An aspartate on a glycine-rich loop is the most distinctive residue of this site on NrdH-redoxin from Actinomycetota. The binder is an antibody Fv, followed here through a ranked series of variants. All structures and changes in binding come from computation, not experiment.

Target sequence: MGVPVSDVTIYWRPMCGYCETLKASLSRRGVTYRTVDIWRDRSKAEIVRAATGGDEIVPTVQVGDRFFVNPSADEVVAALGG

Starting design: VH: QVQLVQSGAEVKKPGSSVKVSCKASGGTSDNYRISWVRQAPGQGLEYLGVIIPDFGITRYNQKFKGRVTITADKSTSTAYMELSSLRSEDTAVYYCARDEVKIVGRHQADYWGQGTMVTVSS VL: DVVMTQSPLSLPVTLGQPASISCRSSQSLVNAFGQNQLYWFQQRPGQSPRRLIYKASNRDSGVPDRFSGSGSGTDFTLKISRVEAEDVGVYYCMQRLEAIATFGQGTKLEIK

Folding the sequences together gives this model.
């Protein structure tokens, strides 16, 4: 029996309240995810800039090949189902 | 639809400061940004900076860093641009522009204020 | 800084004829997603700018279909298939790879 690996990546930075709220909500729902701190990994900020039209808006969440700017936990869960 | 209404024209002396307001009405969107752009008489457009209030993001064109301050008051839906140490070269029409930062598959609306003429003269 | 260069700077056109405006950037405008971060604006006399085209080729809502954008990388074109009197004004290209945009010099479209 294999459990599918969650294909969720949260692009975030320190001192981001929305980021912490989203991570907490997803964790409560049992969603596994990777995190990328774009202040530490500046090459990953290019991904966030592409997703947000030139800015570094976080949280930005990748589900598979789709990107969502400041989604709710409900929106992330919906994207996983389908 | 969003409307952006800017404060009225200003005449300023060199070395002083000006603060232009930009009030939004008709919108309830999250994830928006306010850009400030200026246009000297007979000249092209020049980008000053941007604010994204809900995310605490403010960025300035380095040409103006140290002289420009962009702020927002979410409770009144108003953004502000303050330019200090004014020079004659700062004589221009100052515009605010707003768009929504939406990645989920939609074209983004673009809204502009009517412009605020700032004249710097001795 | 990414430098945006437009040509021509002055474009007299006969009513009903096509017009073409070129914009060249000093760097590729392709982002990490393969999208061109190039925008076209129209400024009619005495008015605020208005966005016509986003991401090189996508027409904004309410923009007549006689306006089209094309190009990729560093070379972009705005075309007007049949110029109308209301199209008089100055056209700007703009890049926004990062937070601070830069504009081309503008192209003044006139009816001759």
């Amino acid at each position: 029996m294999g459990v599918p690996v969650s294909d969720v990546t949260i692009y975030w930075r320190p001192m981001c309240g929305y980021c912490e709220t989203l991570k907490a909500s997803l964790s409560r729902r049992g969603v596994t995810y990777r995190t990328v701190d774009i202040w530490r990994d500046r090459s990953k900020a290019e991904i966030v800039r592409a997703a947000t039209g030139g800015d570094e808006i976080v949280p930005t969440v990748q589900v598979g090949d789709r990107f969502f700017v400041n989604p709710s936990a409900d929106e992330v869960v919906a994207a996983l189902g389908g | 639809q969003v409307q952006l209404v800017q404060s009225g024209a200003e005449v300023k002396k060199p070395g002083s400061s000006v603060k232009v307001s930009c009030k939004a009405s008709g919108g309830t969107s999250d994830n928006y940004r306010i850009s400030w752009v200026r246009q000297a008489p007979g000249q092209g457009l020049e980008y000053l900076g941007v604010i994204i209030p809900d995310f605490g993001i403010t960025r300035y064109n380095q040409k103006f860093k140290g002289r420009v301050t962009i702020t927002a008051d979410k409770s009144t839906s108003t953004a502000y641009m303050e330019l200090s140490s004014l020079r004659s070269e700062d004589t221009a029409v100052y515009y605010c522009a707003r768009d929504e930062v939406k990645i989920v598959g939609r074209h983004q609306a673009d809204y502009w204020g009517q412009g605020t003429m700032v004249t710097v003269s001795s | 800084d990414v430098v945006m260069t437009q040509s021509p700077l002055s474009l007299p056109v006969t009513l009903g004829q096509p017009a073409s405006i070129s914009c060249r950037s000093s760097q590729s405008l392709v982002n990490a997603f393969g999208q061109n971060q190039l925008y076209w604006f129209q400024q009619r006399p005495g008015q605020s700018p208005r966005r016509l085209i986003y991401k090189a080729s996508n027409r904004d809502s309410g923009v007549p279909d006689r306006f089209s954008g094309s190009g990729s990388g560093t070379d972009f074109t705005l075309k007007i298939s049949r110029v109308e009197a209301e199209d008089v004004g100055v056209y700007y290209c703009m890049q926004r790879l990062e937070a601070i945009a830069t504009f081309g010099q503008g192209t003044k479209l006139e009816i001759k």

Numbering is sequential along each chain. Binder residues are marked VH or VL, and unmarked residues belong to the target. At the start, the aspartate, Asp55, forms salt bridges with VH Arg33 and VL Arg96. Hydrophobic VH side chains gather around target Ile57, while VL Phe33 lies against the helix bearing Ile47, Ala50 and Ala51. Each step modifies the incumbent, the best design so far, and is compared with it. Replacements carry forward only when their variant becomes the incumbent.

## Step 1

With VH Ile52Gln, VL Leu97Ile and VL Ala99Arg, the variant is far inferior by the score. In the incumbent, VH Ile52 rests against Asp55 and target Ile57, VL Leu97 only grazes the target, and VL Ala99 shares a backbone hydrogen bond with Gly54. Arginine may be too bulky so near the loop, but the variant has no reliable pose in which to check this.

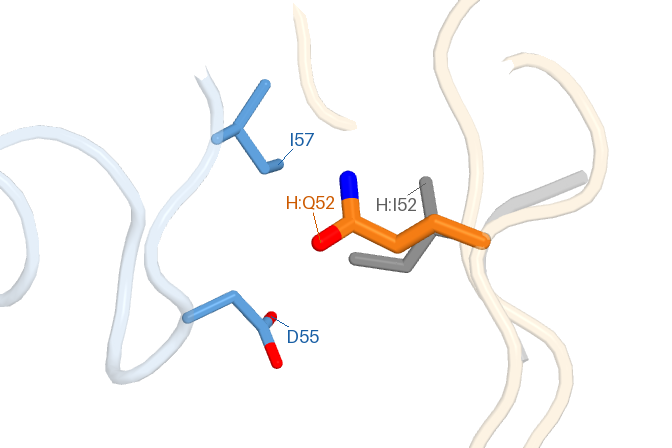
VH Ile52Gln overlaid on the incumbent's pose, with the old side chain gray, the new one orange, and target Asp55 and Ile57 blue. Each close-up shows one of several predicted models, with close polar atoms joined by dashes; a bond that most other predictions lack is treated as absent in the text.

## Step 2

VL Glu98Arg and VL Ala99Gly together are expected to help, and the variant becomes the incumbent. VL Arg98 exchanges the glutamate's salt bridge to Arg49 for one to Glu46, although it still lies against the like-charged Arg49. VL Gly99 keeps the backbone bond to Gly54, and VH Val104 gains contact with Ala51 and Phe67. These gains may outweigh the repulsion.

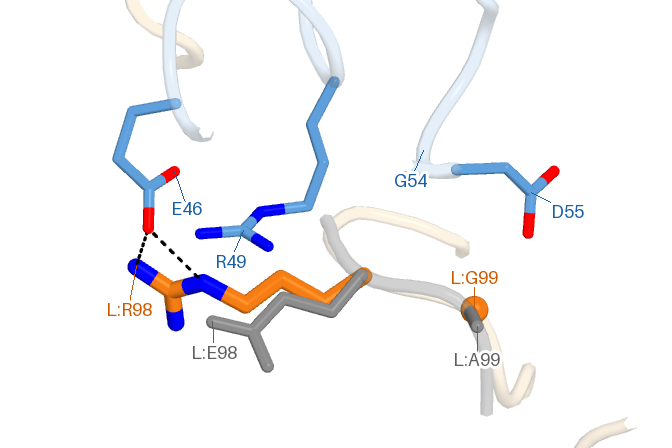
VL Glu98Arg and VL Ala99Gly with target Glu46, Arg49, Gly54 and Asp55.

## Step 3

A variant carrying VH Asn31His and VH Ile52His is predicted to bind more weakly. VH His31 touches Asn70 without the asparagine's hydrogen bond. VH His52 adds a hydrogen bond to Asp55, but VH Phe55 loses Tyr18, and VH Ile57 and VH Val101 lose target Ile57. The new polar contact probably does not repay the disturbed packing.

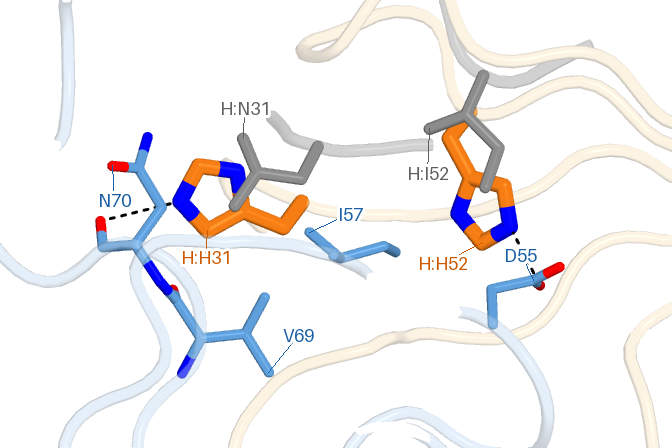
VH Ile52His and VH Asn31His with target Asp55, Ile57, Val69 and Asn70.

## Step 4

The combination of VH Asn31Ser, VH Arg33Glu and VL Phe33Met is expected to hurt severely. No dependable complex emerges. In the incumbent, VH Asn31 bonds to Asn70, VL Phe33 covers the helix and Phe67, and VH Arg33 holds Asp55 and the Thr52 backbone. A glutamate facing Asp55 would turn attraction into repulsion, a plausible cause that this step does not isolate.

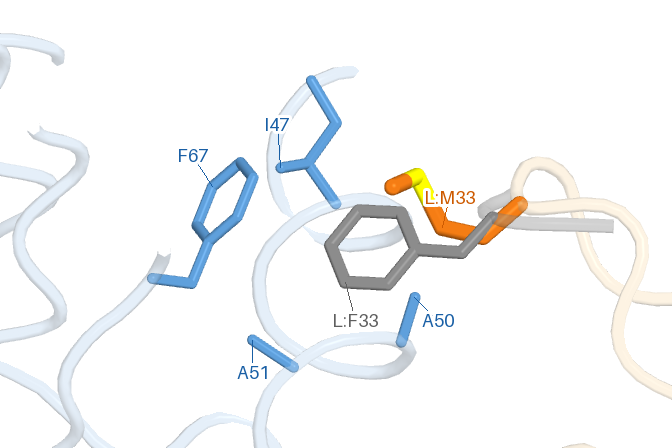
VL Phe33Met overlaid on the incumbent's pose, with target Ile47, Ala50, Ala51 and Phe67.

## Step 5

VH Phe55Asn, VH Val101Ile and VL Arg96Tyr give much weaker predicted binding. The variant cannot be placed with confidence. It gives up the ring that spans target Tyr18, Ile57, Val58 and Asn70, along with the VL arginine that engages Asp55 and the Gly53 backbone. Either loss could be costly.

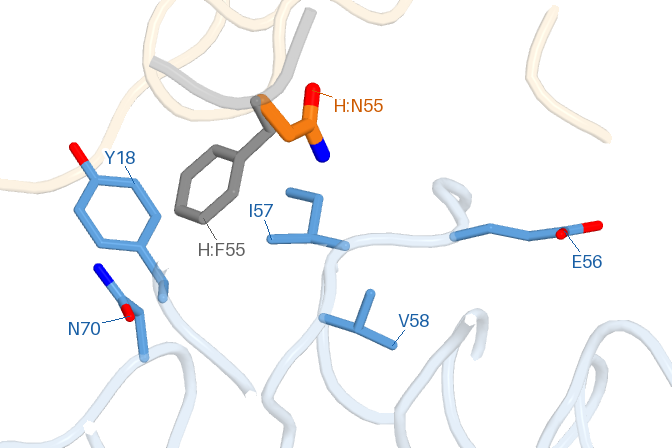
VH Phe55Asn overlaid on the incumbent's pose, with target Tyr18, Glu56, Ile57, Val58 and Asn70.

## Step 6

After VH Asp54Val, VL Asn31Met and VL Gly99His, the design is far inferior by the score. Beforehand, VH Asp54 brushes Tyr18, VL Asn31 meets Ala50, and VL Gly99 bonds to the Gly54 backbone. Histidine may crowd that close approach of main chains, though the new arrangement is too uncertain to interpret.

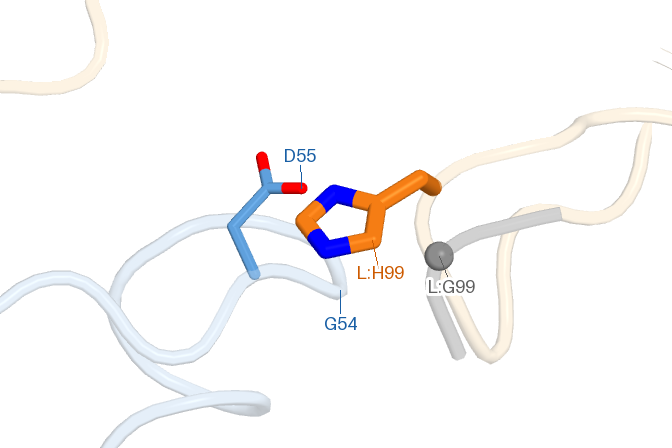
VL Gly99His with target Gly54 and Asp55.

## Step 7

Introducing VH Arg33His, VH Ile52Thr and VH Ile57Met is expected to hurt greatly. The modelled complex is unreliable, so only the old contacts offer an explanation. Histidine, shorter than arginine and mostly neutral, is unlikely to preserve the salt bridge to Asp55. The other replacements alter isoleucines that both lean on target Ile57.

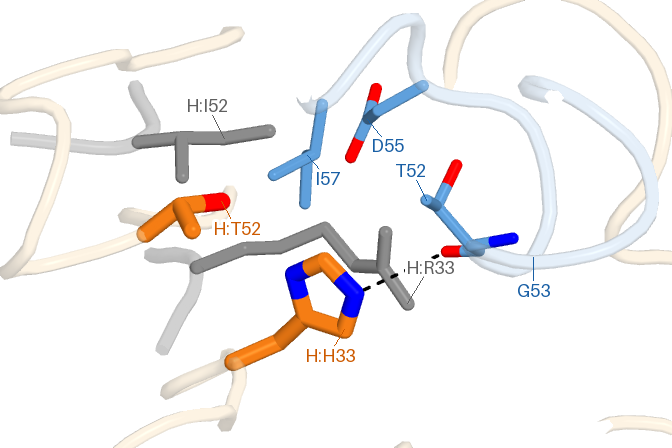
VH Arg33His and VH Ile52Thr with target Thr52, Gly53, Asp55 and Ile57.

## Step 8

The variant with VH Ile57Tyr, VL Ala32Val and VL Gly99Ser is predicted to bind much more tightly and becomes the incumbent. Where VH Ile57 reaches only target Ile57, the tyrosine also covers Asp55 and Glu56 and hydrogen-bonds to the Glu56 backbone. VL Val32 settles against Glu46 and Ile47, which alanine scarcely reaches. VL Ser99 retains the Gly54 bond and adds one to Asp55. Contacts of VH Val101 with target Ile57 and of VH Val104 with Phe67 lapse. Every replacement adds something, so none can take sole credit.

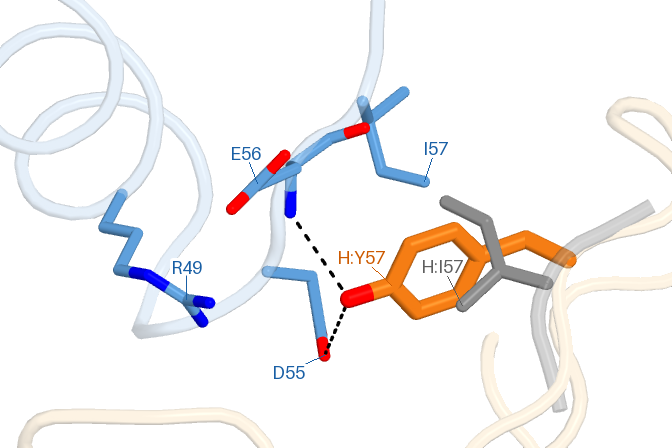
VH Ile57Tyr with target Arg49, Asp55, Glu56 and Ile57.

## Step 9

VH Tyr57Arg, VH Arg59Asp and VL Ser99Arg leave the design far inferior by the score. No trustworthy pose results. VH Arg59 has no steady contact to lose, but the tyrosine ring and serine hydroxyl both engage the Asp55 loop. Adding arginines near this acidic stretch apparently does not substitute for side chains that fit it.

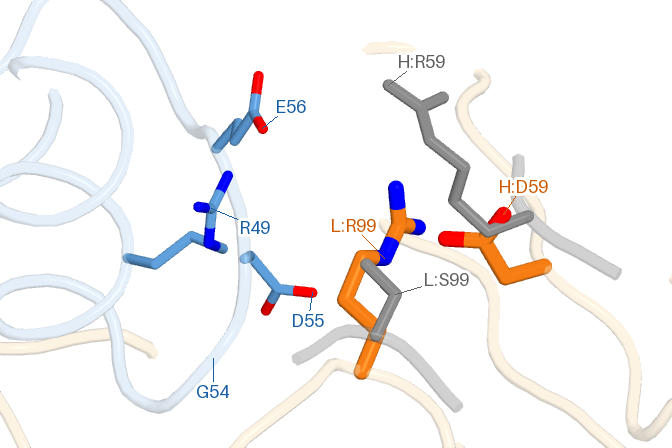
VL Ser99Arg and VH Arg59Asp with target Arg49, Gly54, Asp55 and Glu56.

## Step 10

With VH Ile52Arg, VL Arg96Tyr and VL Arg98Tyr, the Fv is predicted to bind far more weakly. VH Arg52 gains a salt bridge to Asp55 and a bond to the Thr52 backbone, while VH Arg33 shifts its backbone bond from Thr52 to Gly53. VL Tyr96 offers Asp55 only a neutral hydrogen bond and releases Gly53. VL Tyr98 stays against Arg49 but forfeits the Glu46 salt bridge. The new VH charge seems a poor exchange for those removed from VL.

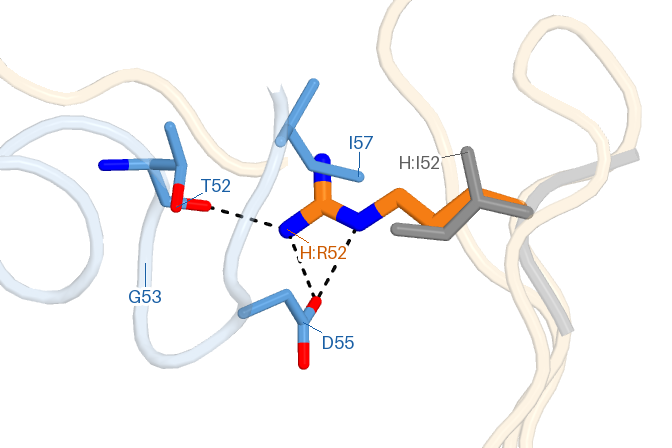
VH Ile52Arg with target Thr52, Gly53, Asp55 and Ile57.

## Step 11

Together, VH Asp30Ser, VH Val101Ile and VL Ser99Ala are expected to hurt. VL Ala99 keeps the Gly54 bond but has no hydroxyl for Asp55. VH Ile101 only skims the surface where valine rests on Thr52 and Val69, and VH Tyr57 loses its hold on Glu56. VH position 30 makes no lasting contact in either form, so the other changes are likelier causes.

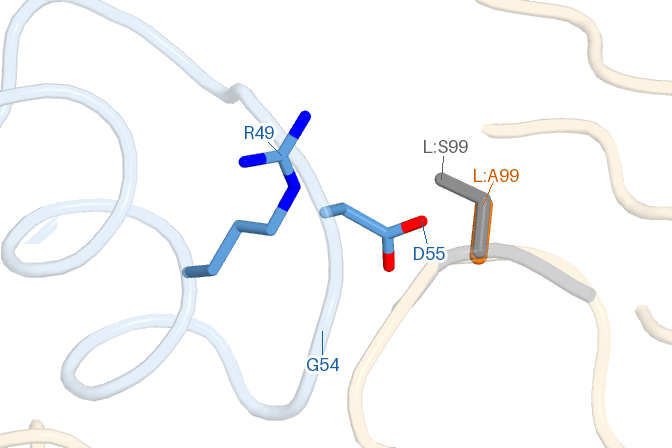
VL Ser99Ala with target Arg49, Gly54 and Asp55.

## Step 12

A variant combining VH Tyr57Phe, VH Arg59Ile and VL Arg96Tyr is far inferior by the score. VH Phe57 still covers Asp55 and Glu56 but loses target Ile57 and the Glu56 backbone bond. VL Tyr96 again hydrogen-bonds to Asp55 without the salt bridge or the Gly53 bond, and VH position 59 remains unengaged. Aromatic bulk alone appears insufficient for this polar loop.

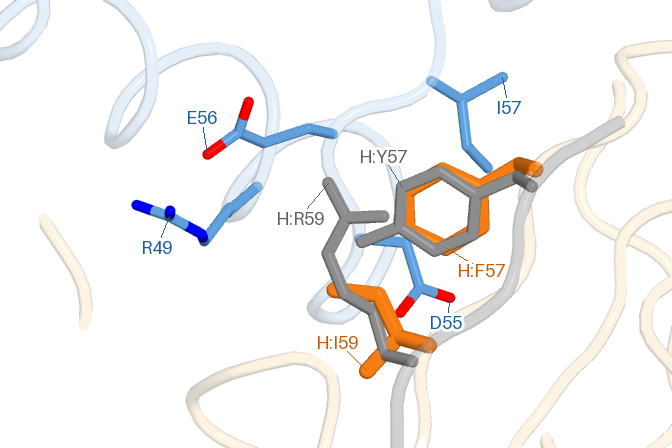
VH Tyr57Phe and VH Arg59Ile with target Arg49, Asp55, Glu56 and Ile57.

## Step 13

VH Val101Ile, VH Ala109Leu and VL Phe33Leu yield a design that is superior by the score and takes over as incumbent. VH Ile101 keeps Val69 and trades Thr52 for target Ile57. VL Leu33 retains Ala50 and Phe67 but not Ile47 or Ala51, and VH Leu109, like the alanine, has no stable contact. Elsewhere, VH Asn31 bonds to Asn70, VH Lys102 bonds to that residue's backbone, and VH His107 settles on Thr52. The benefit may be partly indirect, through adjustment of CDR-H3. VH Val101Ile also occurs in the inferior variants of steps 5 and 11, so it does not ensure a gain.

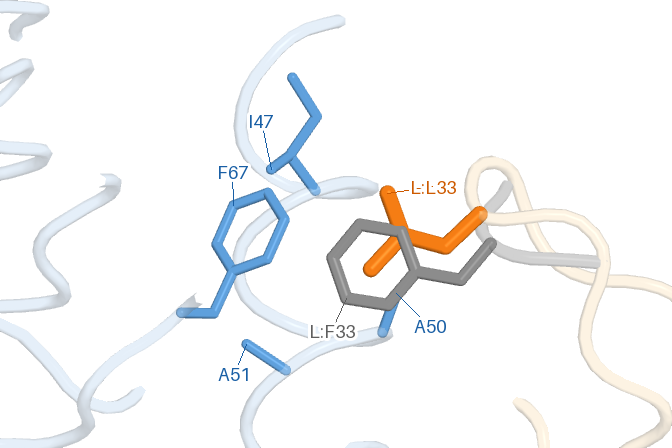
VL Phe33Leu with target Ile47, Ala50, Ala51 and Phe67.

## Step 14

Given VH Asn31Thr, VH His107Arg and VL Val32Ala, the Fv is predicted to bind more weakly. VH Thr31 drops the Asn70 bond, and VH Arg107 keeps none of the histidine's packing or backbone bonds at Thr52 and Gly53. VH Lys102 also loses its Asn70 bond. VL Ala32 still meets Glu46 and Ile47, so the lost polar contacts are the likelier explanation, despite gains by VH Asp54 and VH Val104.

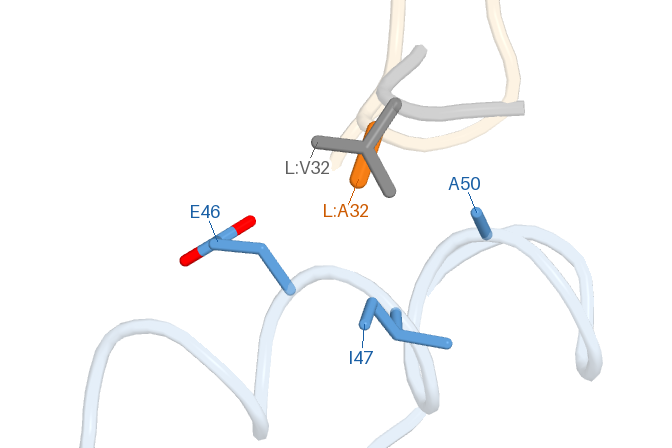
VL Val32Ala with target Glu46, Ile47 and Ala50.

## Step 15

The replacements VH Ile52Val, VH Ile101Val and VL Leu33Thr are jointly expected to hurt. Each shortens a side chain. VH Val52 keeps target Ile57 but loses Asp55, VH Val101 makes only glancing contact, and VL Thr33 leaves Phe67 and hardly reaches Ala50. New hydrogen bonds from VL Ser99 apparently cannot offset the looser packing.

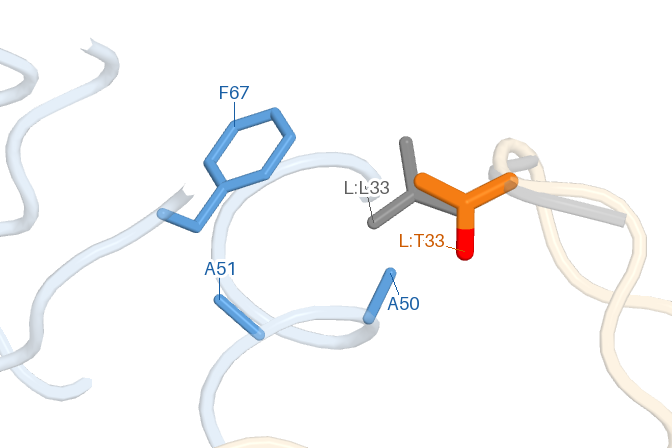
VL Leu33Thr with target Ala50, Ala51 and Phe67.

## Step 16

With VH His107Pro, VL Val32Ala and VL Ser99Ala, the variant is inferior by the score. Proline, which cannot donate a hydrogen bond, loses the histidine's contacts with Thr52 and Gly53. VL Ala99 gives up the Asp55 bond, while VL Ala32 maintains contact with the helix. Other contacts shift in both directions, but reduced bonding to the loop is a reasonable explanation.

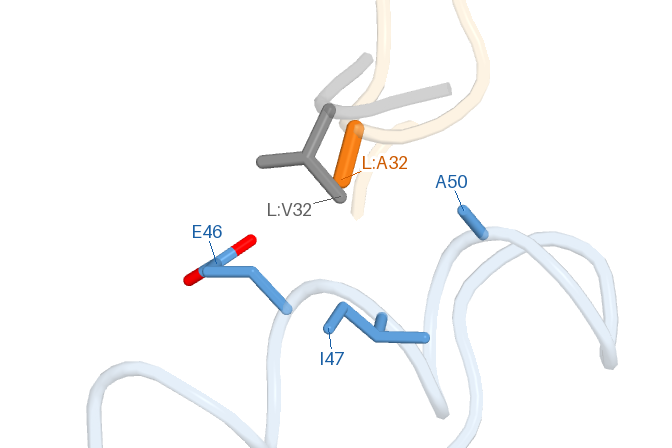
VL Val32Ala with target Glu46, Ile47 and Ala50.

## The design and its site

The best design is that of step 13, which is far superior to the start by the score. It carries VH Ile57Tyr, VH Val101Ile and VH Ala109Leu, with VL Ala32Val, VL Phe33Leu, VL Glu98Arg and VL Ala99Ser.

Final design: VH: QVQLVQSGAEVKKPGSSVKVSCKASGGTSDNYRISWVRQAPGQGLEYLGVIIPDFGYTRYNQKFKGRVTITADKSTSTAYMELSSLRSEDTAVYYCARDEIKIVGRHQLDYWGQGTMVTVSS VL: DVVMTQSPLSLPVTLGQPASISCRSSQSLVNVLGQNQLYWFQQRPGQSPRRLIYKASNRDSGVPDRFSGSGSGTDFTLKISRVEAEDVGVYYCMQRLRSIATFGQGTKLEIK

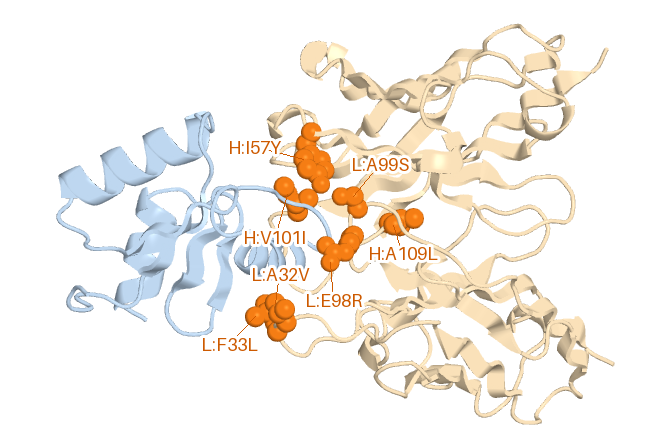
The whole final complex, with the target pale blue, the binder pale orange, and side chains that differ from the start as orange spheres.

Because replacements are tested in groups, preferences at single positions are inferences. The predictions favor surrounding the Asp55 loop with arginines at VH 33 and VL 96, which pair with its charge and bond to its backbone. They also favor hydrogen-bond donors nearby: tyrosine at VH 57, histidine at VH 107 and a compact serine at VL 99.

Around this polar center, they favor isoleucine at VH 52 and phenylalanine at VH 55 against target Ile57, supported by a branched hydrophobic residue at VH 101 and by VH Asn31 at Asn70. Along the helix, nonpolar side chains suit VL 32 and VL 33, with no need for a ring, and arginine at VL 98 can reach Glu46.

The predictions disfavor variants that remove either central arginine, put bulk at VL 99, or shrink the hydrophobic rim too far or make it polar. An added bond to Asp55 is not expected to help when it comes at the expense of the surrounding fit.